A minibinder against a Pontibacter NlpE-domain protein

The binder covers a stretch of beta sheet on the target, together with the loops along its edges. The surface is aromatic and aliphatic in the middle, with lysines, acidic residues and glutamines around it. The target is a copper resistance protein NlpE N-terminal domain-containing protein from Pontibacter, and the binder is a 64-residue minibinder. Every structure and outcome here is predicted, and none is measured.

Target sequence: MMMKNILPFFLLAALHLSSGEAQASDSNKIVPTERTSVLTTQKAAGGTYVGTIPCADCKGIKMELTLADNKAGKGKTYVLKQTYLGKPAGKNALQSTGKWFAATGNSQNPKAVIYQLIPDKAYEPLYFERLNDKTIEMLDQDQNKIAAKGNYKLQKQP

Starting binder: GVRFEKENGRGIVYLYEDGKLVKTIRFKPYVRLTDEVSQDLYNILSEISDVDYIKRILRPYDVQ

The predicted pose of the binder on its target:
Amino acid sequence: MMMKNILPFFLLAALHLSSGEAQASDSNKIVPTERTSVLTTQKAAGGTYVGTIPCADCKGIKMELTLADNKAGKGKTYVLKQTYLGKPAGKNALQSTGKWFAATGNSQNPKAVIYQLIPDKAYEPLYFERLNDKTIEMLDQDQNKIAAKGNYKLQKQP
Amino acid sequence: GVRFEKENGRGIVYLYEDGKLVKTIRFKPYVRLTDEVSQDLYNILSEISDVDYIKRILRPYDVQ
């Protein structure tokens, strides 16, 4: 083999390695999470998120939040079930429905992606920050992180 | 009634009660709305007749 052929082939192999990066799933899945997150997370929002949050007068509130996006029908809707653990069964759950939307920014983080729940009844809206593809976190009524101790995260179910 | 506008990337919501303007809500500068999100928000708010409820929904965004 000629040494000069190795050098041109080596440079071409380096270019093919760059093309190999394009063959692999590109890094879009890493980059979009922080820079274009509102557009991406609205599309990825659908699913059921479950977690137990603190309760002052019970053992905890199990939250089961189902977010849906029916573009042909009612748009972005939700169902929320809240179960007050340690209360009598059959009388310890509330279910609510409504609409949701995503916005970007709160006073703590201008890049926070926040789902706002708008109940069909005149209940208080709820707010959740999307932390990643599988985790949302309940926020206070000013859309900021809840400072009190305990868990406020809901996990997306398979 | 509700009218929603964007001005230099900022949301502005005009609230009407019986055809009369009763409130203008300007969004905080760090709140970012795409065209899709703006349309979703308009569609939601346009179905709500209770102006006090709309104010409560929008309270976290209101620059005031």

At the start, the binder meets the target through a loop and two helices. In the loop, Tyr30 lies against target residues 105 to 107, and Arg32 makes a backbone hydrogen bond with Thr104. The first helix puts Leu41 on target Phe101, Ile44 on Lys99 and Ile118, and Glu36 and Asp40 into salt bridges with Lys76. The second helix runs from the target's Pro119 loop to Gln143. Each design is made from the running best and compared with it.

The first design changes glycine 11 to leucine, and it ranks far better. Neither residue makes steady contact with the target from this spot in the binder's second strand, but the pose shifts, bringing binder Leu33 onto target Ala103 and binder Arg56 onto Pro125. Leucine suits a strand better than glycine does, so it may help by steadying the fold. This becomes the running best.

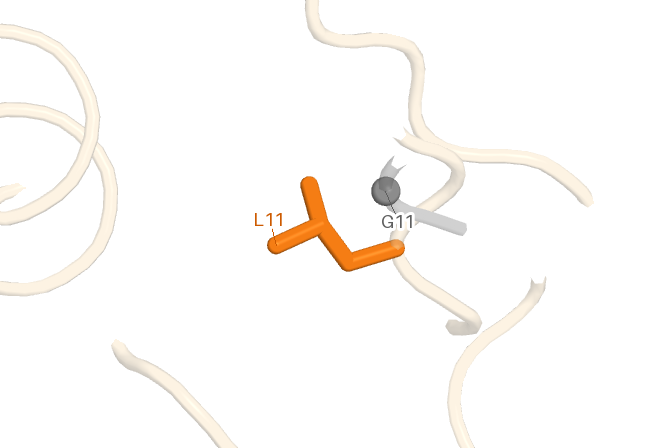
Glycine 11 to leucine, with no target residue near enough to draw; close-ups show old side chains in gray, new ones in orange and target residues in blue. In every panel, a dashed line is a polar contact in that particular model; the description keeps to bonds found in a majority of the models.

Next, valine 31 goes to threonine, aspartate 40 to serine and tyrosine 53 to asparagine. The design comes out far behind in the prediction, with no reliable pose. Val31 only grazed the target, but Asp40 paired with target Lys76, and Tyr53 lay on Ile118 while hydrogen-bonding to the Pro119 backbone. Serine lacks the charge and asparagine the reach, though the blame cannot be divided.

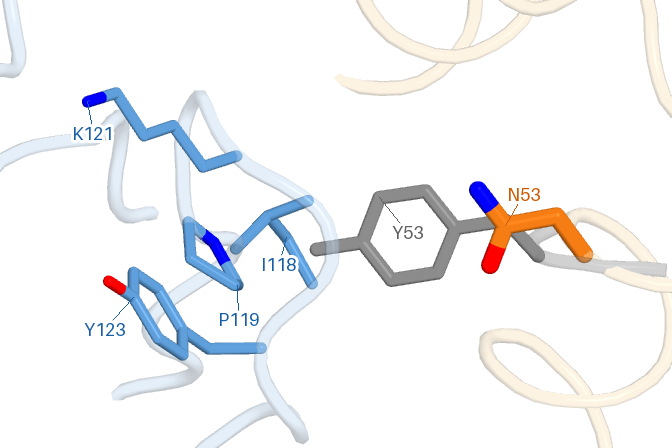
Tyrosine 53 to asparagine, beside target Ile118, Pro119, Lys121 and Tyr123.

Changing arginine 32 to tyrosine, aspartate 40 to alanine and proline 60 to aspartate also ranks far worse, and the binder cannot be placed with confidence. Arg32 bonded through its backbone, which tyrosine could in principle do too. Alanine, however, cannot pair with target Lys76, and aspartate puts a negative charge near target Asp142, where Pro60 rested on Tyr127 and Gln143.

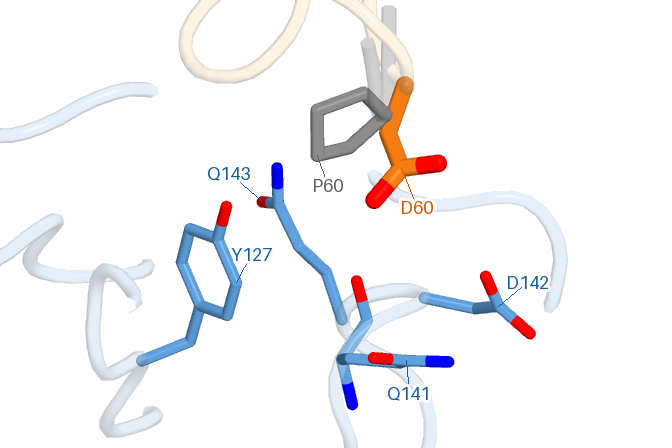
Proline 60 to aspartate, with target Tyr127, Gln141, Asp142 and Gln143.

With phenylalanine 4 to tyrosine, glutamate 36 to tyrosine and aspartate 40 to histidine, predicted affinity decreases sharply. Again there is no dependable pose. Position 4 had no steady contact, Glu36 by now only brushed target Lys76, and Asp40 held the salt bridge. Losing both acids near that lysine is a plausible cause.

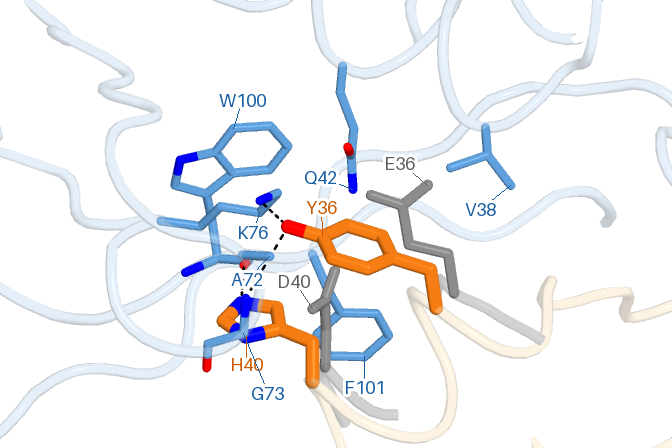
Glutamate 36 to tyrosine and aspartate 40 to histidine, near target Gln42, Lys76 and Phe101.

The next design takes phenylalanine 4 to methionine, isoleucine 25 to valine and valine 37 to serine, and it is predicted to bind better. Only position 37, in the first helix, touches the target. Valine leaned on Phe101, whereas serine hydrogen-bonds to the Ala102 backbone. As the pose adjusts, binder Leu33 reaches Phe101 and Asp40 settles against Lys76, while the second helix loses some contacts. A small hydroxyl should suit an exposed strand backbone, but the two strand changes may contribute too. All three are carried forward.

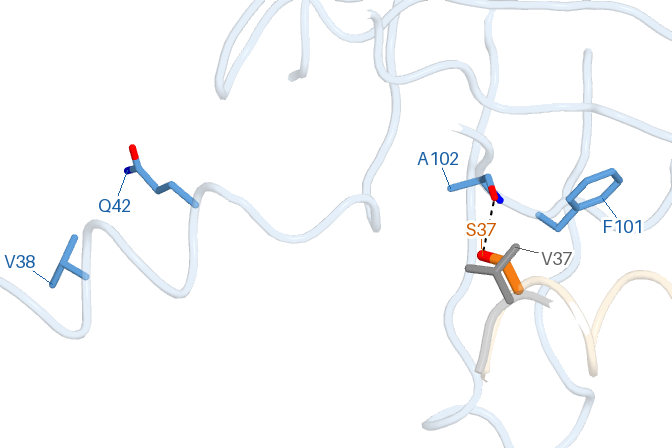
Valine 37 to serine, with target Val38, Gln42, Phe101 and Ala102.

Tyrosine 30 to methionine, arginine 32 to histidine and glutamate 36 to tryptophan together rank far worse. His32 keeps the backbone bond to target Thr104, but Met30 only skims the loop where tyrosine lay against Asn106 and Ser107. Trp36 finds target Leu39 and gives up the salt bridge to Lys76. It also removes an acid from near target Asp69, but any relief is evidently outweighed.

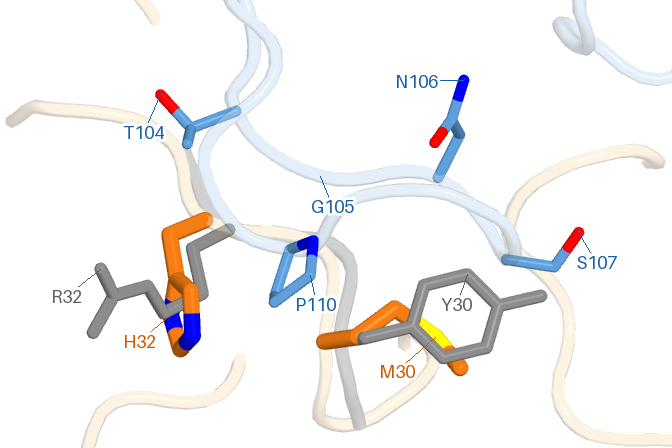
Tyrosine 30 to methionine and arginine 32 to histidine, along target Thr104 to Ser107 and Pro110.

Leucine 33 to glycine, on its own, is predicted to bind far worse. From the binder's loop, leucine covered target Phe101 and Ala103, and glycine holds on to neither. The pose shifts, and new contacts from binder Pro60 and Tyr61 to Gln143 do not compensate. The likely costs are an uncovered hydrophobic patch and a floppier loop.

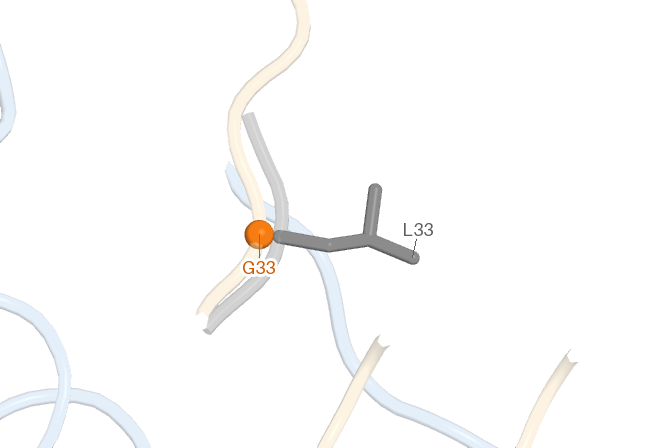
Leucine 33 to glycine, with the old binder laid onto the new pose and no target residue within drawing range.

Another design changes glutamate 7 to arginine, leucine 15 to isoleucine and proline 29 to glutamate, and comes out ahead in the prediction. None of these positions has steady target contact before or after. The second helix reseats, however: binder Tyr53 meets Ile118, Arg56 returns to Pro125, and the Ile57 backbone bonds to Gln116 again, although Tyr61 no longer leans on that glutamine. The effect seems indirect and cannot be assigned to one change. This is the new running best.

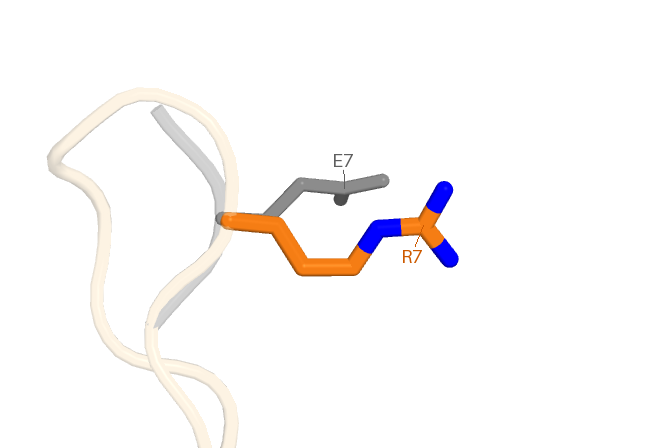
Glutamate 7 to arginine, with the old binder laid onto the new pose and no target residue close enough to show.

When tyrosine 61 goes to lysine, predicted affinity decreases. At the end of the second helix, tyrosine touched target Phe101 and Gln143 and hydrogen-bonded to Gln116 and Gln143. Lysine keeps Phe101 and Gln116 but loses Gln143, and the contacts just gained by binder Tyr53, Arg56 and Ile57 disappear. A flexible, charged side chain may be a poor match beside Phe101.

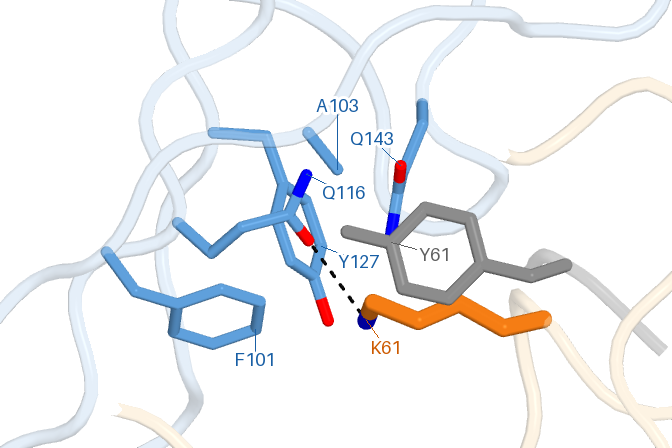
Tyrosine 61 to lysine, among target Phe101, Gln116, Tyr127 and Gln143.

Arginine 3 to valine, serine 37 to leucine and proline 60 to glutamine make a design that ranks far worse. Position 3 stays off the target. Ser37, which in the running best bonds to both Gln42 and the Ala102 backbone, becomes a leucine resting on Phe101. Gln60 gains a hydrogen bond to target Asp142 but leaves Tyr127. In the shifted pose, binder Leu33 comes off Phe101 and Ala103, which may matter more than the new contacts, including a salt bridge from binder Glu47 to Lys99.

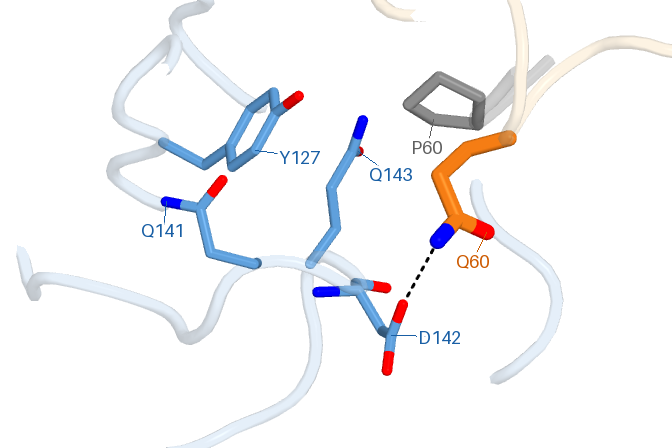
Proline 60 to glutamine, next to target Tyr127, Gln141, Asp142 and Gln143.

In the first helix, aspartate 35 goes to glutamate, glutamate 36 to aspartate and serine 37 back to valine. The result falls far behind in the prediction. Position 35 has no steady contact either way. Asp36 keeps the charge but appears too short to reach target Lys76, and Val37 trades serine's hydrogen bonds for contact with Phe101. Binder Tyr53 and Arg56 also slip off Ile118 and Pro125.

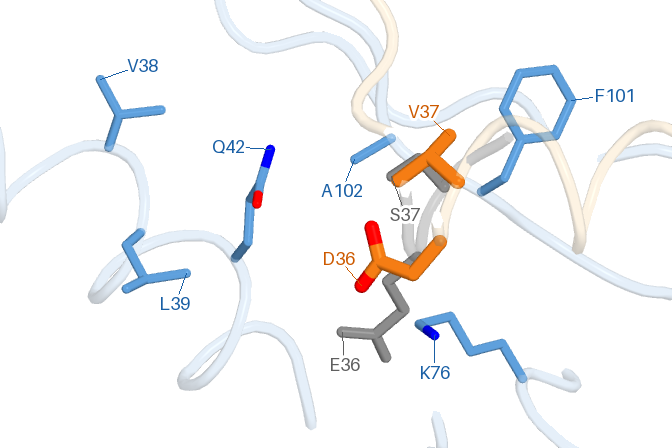
Serine 37 to valine and glutamate 36 to aspartate, near target Gln42, Lys76, Phe101 and Ala102.

A design with leucine 33 to valine, glutamate 36 to methionine and arginine 59 to aspartate is predicted to bind far worse, and yields no trustworthy pose. Each change has a possible cost. Valine has less reach toward target Phe101 and Ala103, and methionine cannot form the Lys76 salt bridge. Arg59 bonded to the Gln141 backbone and paired with target Asp142, which an aspartate would be expected to repel.

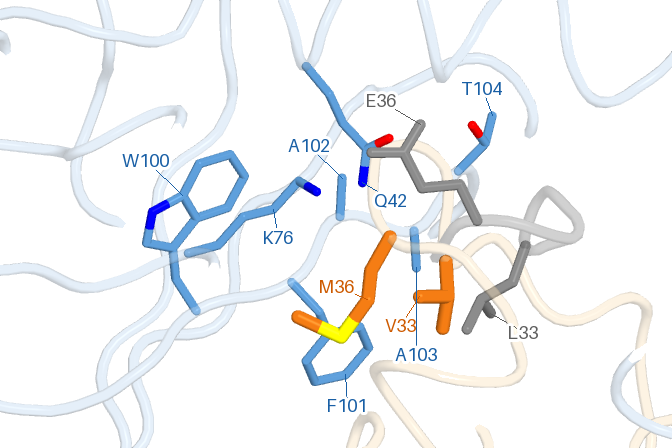
Glutamate 36 to methionine and leucine 33 to valine, laid onto the earlier design's pose near target Lys76, Phe101 and Ala103.

Methionine 4 to leucine, arginine 32 to lysine and serine 37 to valine bring a large decrease in predicted affinity. Leu4 merely brushes target Leu12, and Lys32 preserves the backbone bond to Thr104. Val37 again swaps the Gln42 and Ala102 hydrogen bonds for Phe101, and binder Tyr53 and Arg56 slip as before. The repetition points toward position 37, though it is never changed alone.

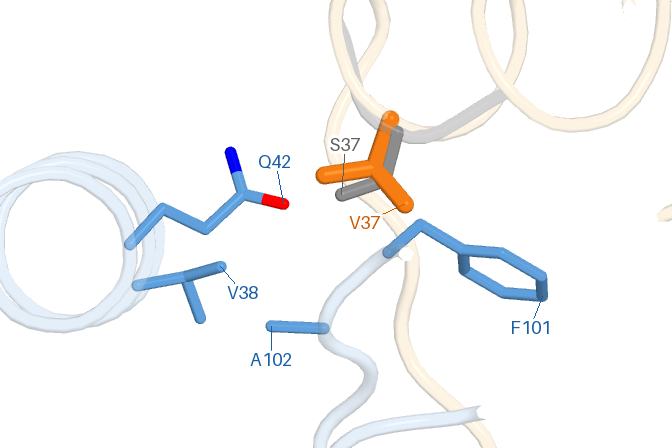
Serine 37 to valine, with the old binder laid onto the new pose beside target Val38, Gln42, Phe101 and Ala102.

Changing only methionine 4 to lysine leaves the ranking about the same. Methionine had no steady contact, and lysine just grazes target Ile6, so this strand position seems to matter little to the interface. The running best keeps methionine.

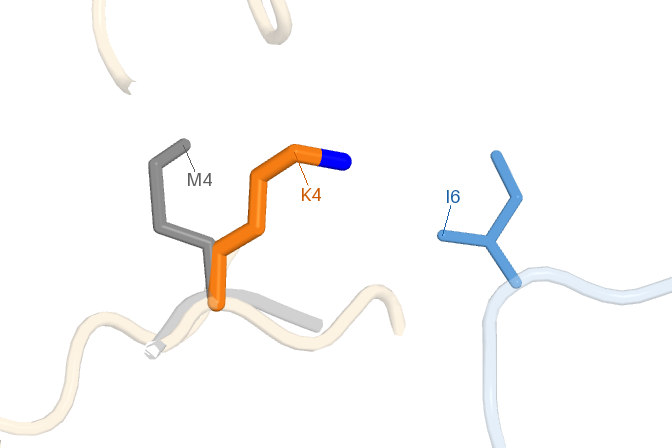
Methionine 4 to lysine, with the old binder laid onto the new pose near target Ile6.

Threonine 34 to isoleucine, also made alone, ranks far worse and leaves the pose unresolved. Thr34 sits just before the first helix, against Arg35 and Val38 of a target helix. Isoleucine is larger and has no hydroxyl, so it may crowd that spot or fail to cap the binder's helix. The contacts do not distinguish these explanations.

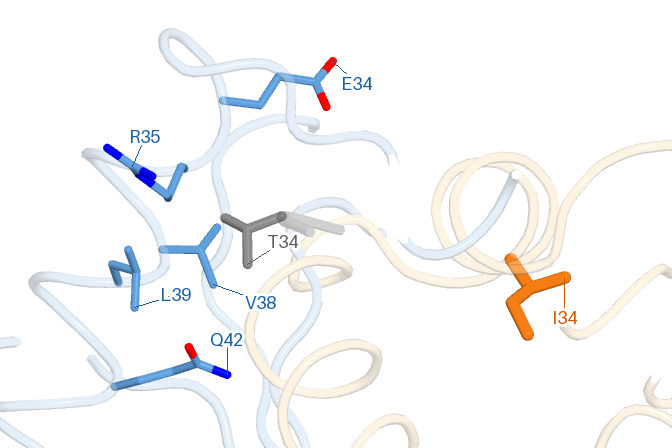
Threonine 34 to isoleucine, laid onto the earlier design's pose beside target Arg35, Val38, Leu39 and Gln42.

With tyrosine 30 to phenylalanine, leucine 33 to isoleucine and glutamine 39 to arginine, predicted affinity is essentially unchanged. Phe30 lies on target Gly105, Asn106 and Ser107 just as tyrosine did, suggesting that the hydroxyl is dispensable. Ile33 keeps Phe101 but not Ala103, and position 39 stays clear of the target. These changes are not kept.

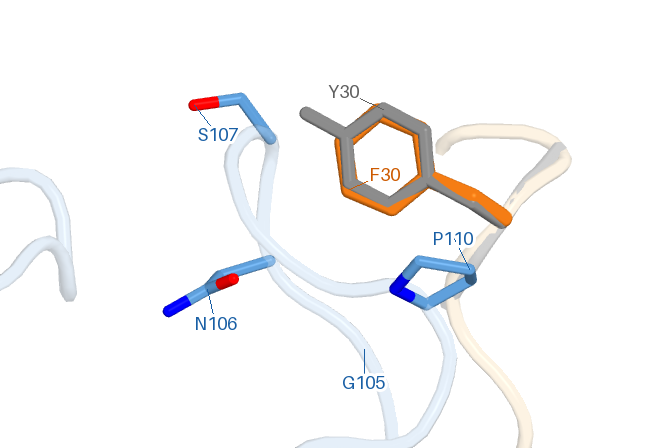
Tyrosine 30 to phenylalanine, against target Gly105, Asn106, Ser107 and Pro110.

Glutamate 47 to serine, tyrosine 53 to serine and tyrosine 61 to leucine come out roughly level in the prediction. Position 47 has no steady contact before or after. Ser53 loses tyrosine's hold on target Ile118, Ala122 and the Pro119 and Lys121 backbone, while Leu61 retains only Phe101. Binder Arg56 also lets go of Glu124. The contacts do not explain why so much loss is tolerated, but they caution against treating either tyrosine as essential. The running best stands.

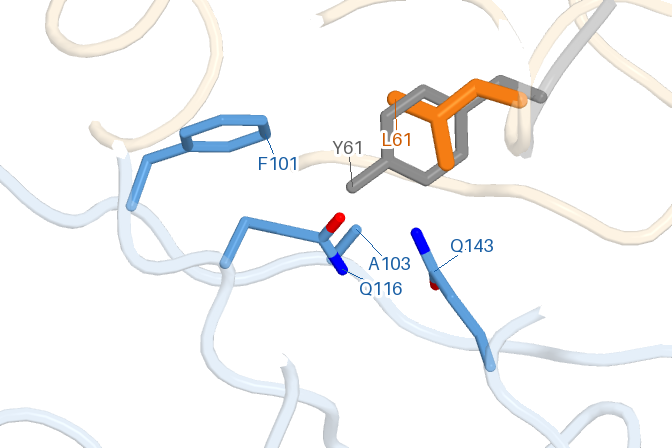
Tyrosine 61 to leucine, with target Phe101, Ala103, Gln116 and Gln143.

The best design overall is therefore the one that introduces Arg7, Ile15 and Glu29, carrying Met4, Leu11, Val25 and Ser37 from earlier. It ranks far better than the start and has a confidently predicted interface, although Ser37 is the only changed residue in steady contact with the target.

Final binder: GVRMEKRNGRLIVYIYEDGKLVKTVRFKEYVRLTDESSQDLYNILSEISDVDYIKRILRPYDVQ

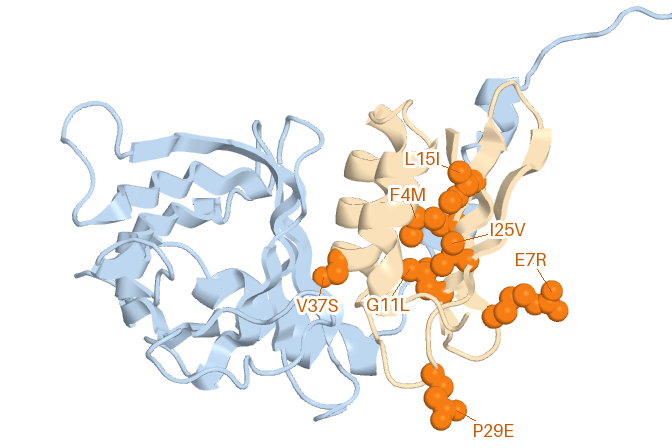
The whole final complex, with the target in pale blue, the binder in pale orange and side chains that differ from the start as orange spheres.

For this target, the predictions favor hydrophobic cover over Phe101 and Ile118, supplied by binder Leu33, Leu41, Ile44 and Ile57. Position 33 needs a substantial aliphatic side chain, and position 34 does much better as threonine than isoleucine. On evidence from combined changes, the predictions also favor an aromatic ring at 30, glutamate at 36 and aspartate at 40 facing target Lys76, and serine at 37 for Gln42 and the Ala102 backbone. Position 32 works through its backbone. In the second helix, Arg59 facing target Asp142 and Pro60 on Tyr127 are worth keeping, while 53 appears more forgiving and 61 accepts tyrosine or, in combination, leucine.

The things to avoid are glycine at 33, isoleucine at 34 and lysine at 61, and probably also hydrophobic residues at 37, acids beside target Asp142 and loss of the acids at Lys76. The binder's own sheet deserves attention too, since leucine in place of glycine 11 gives a large predicted gain without any steady contact with the target.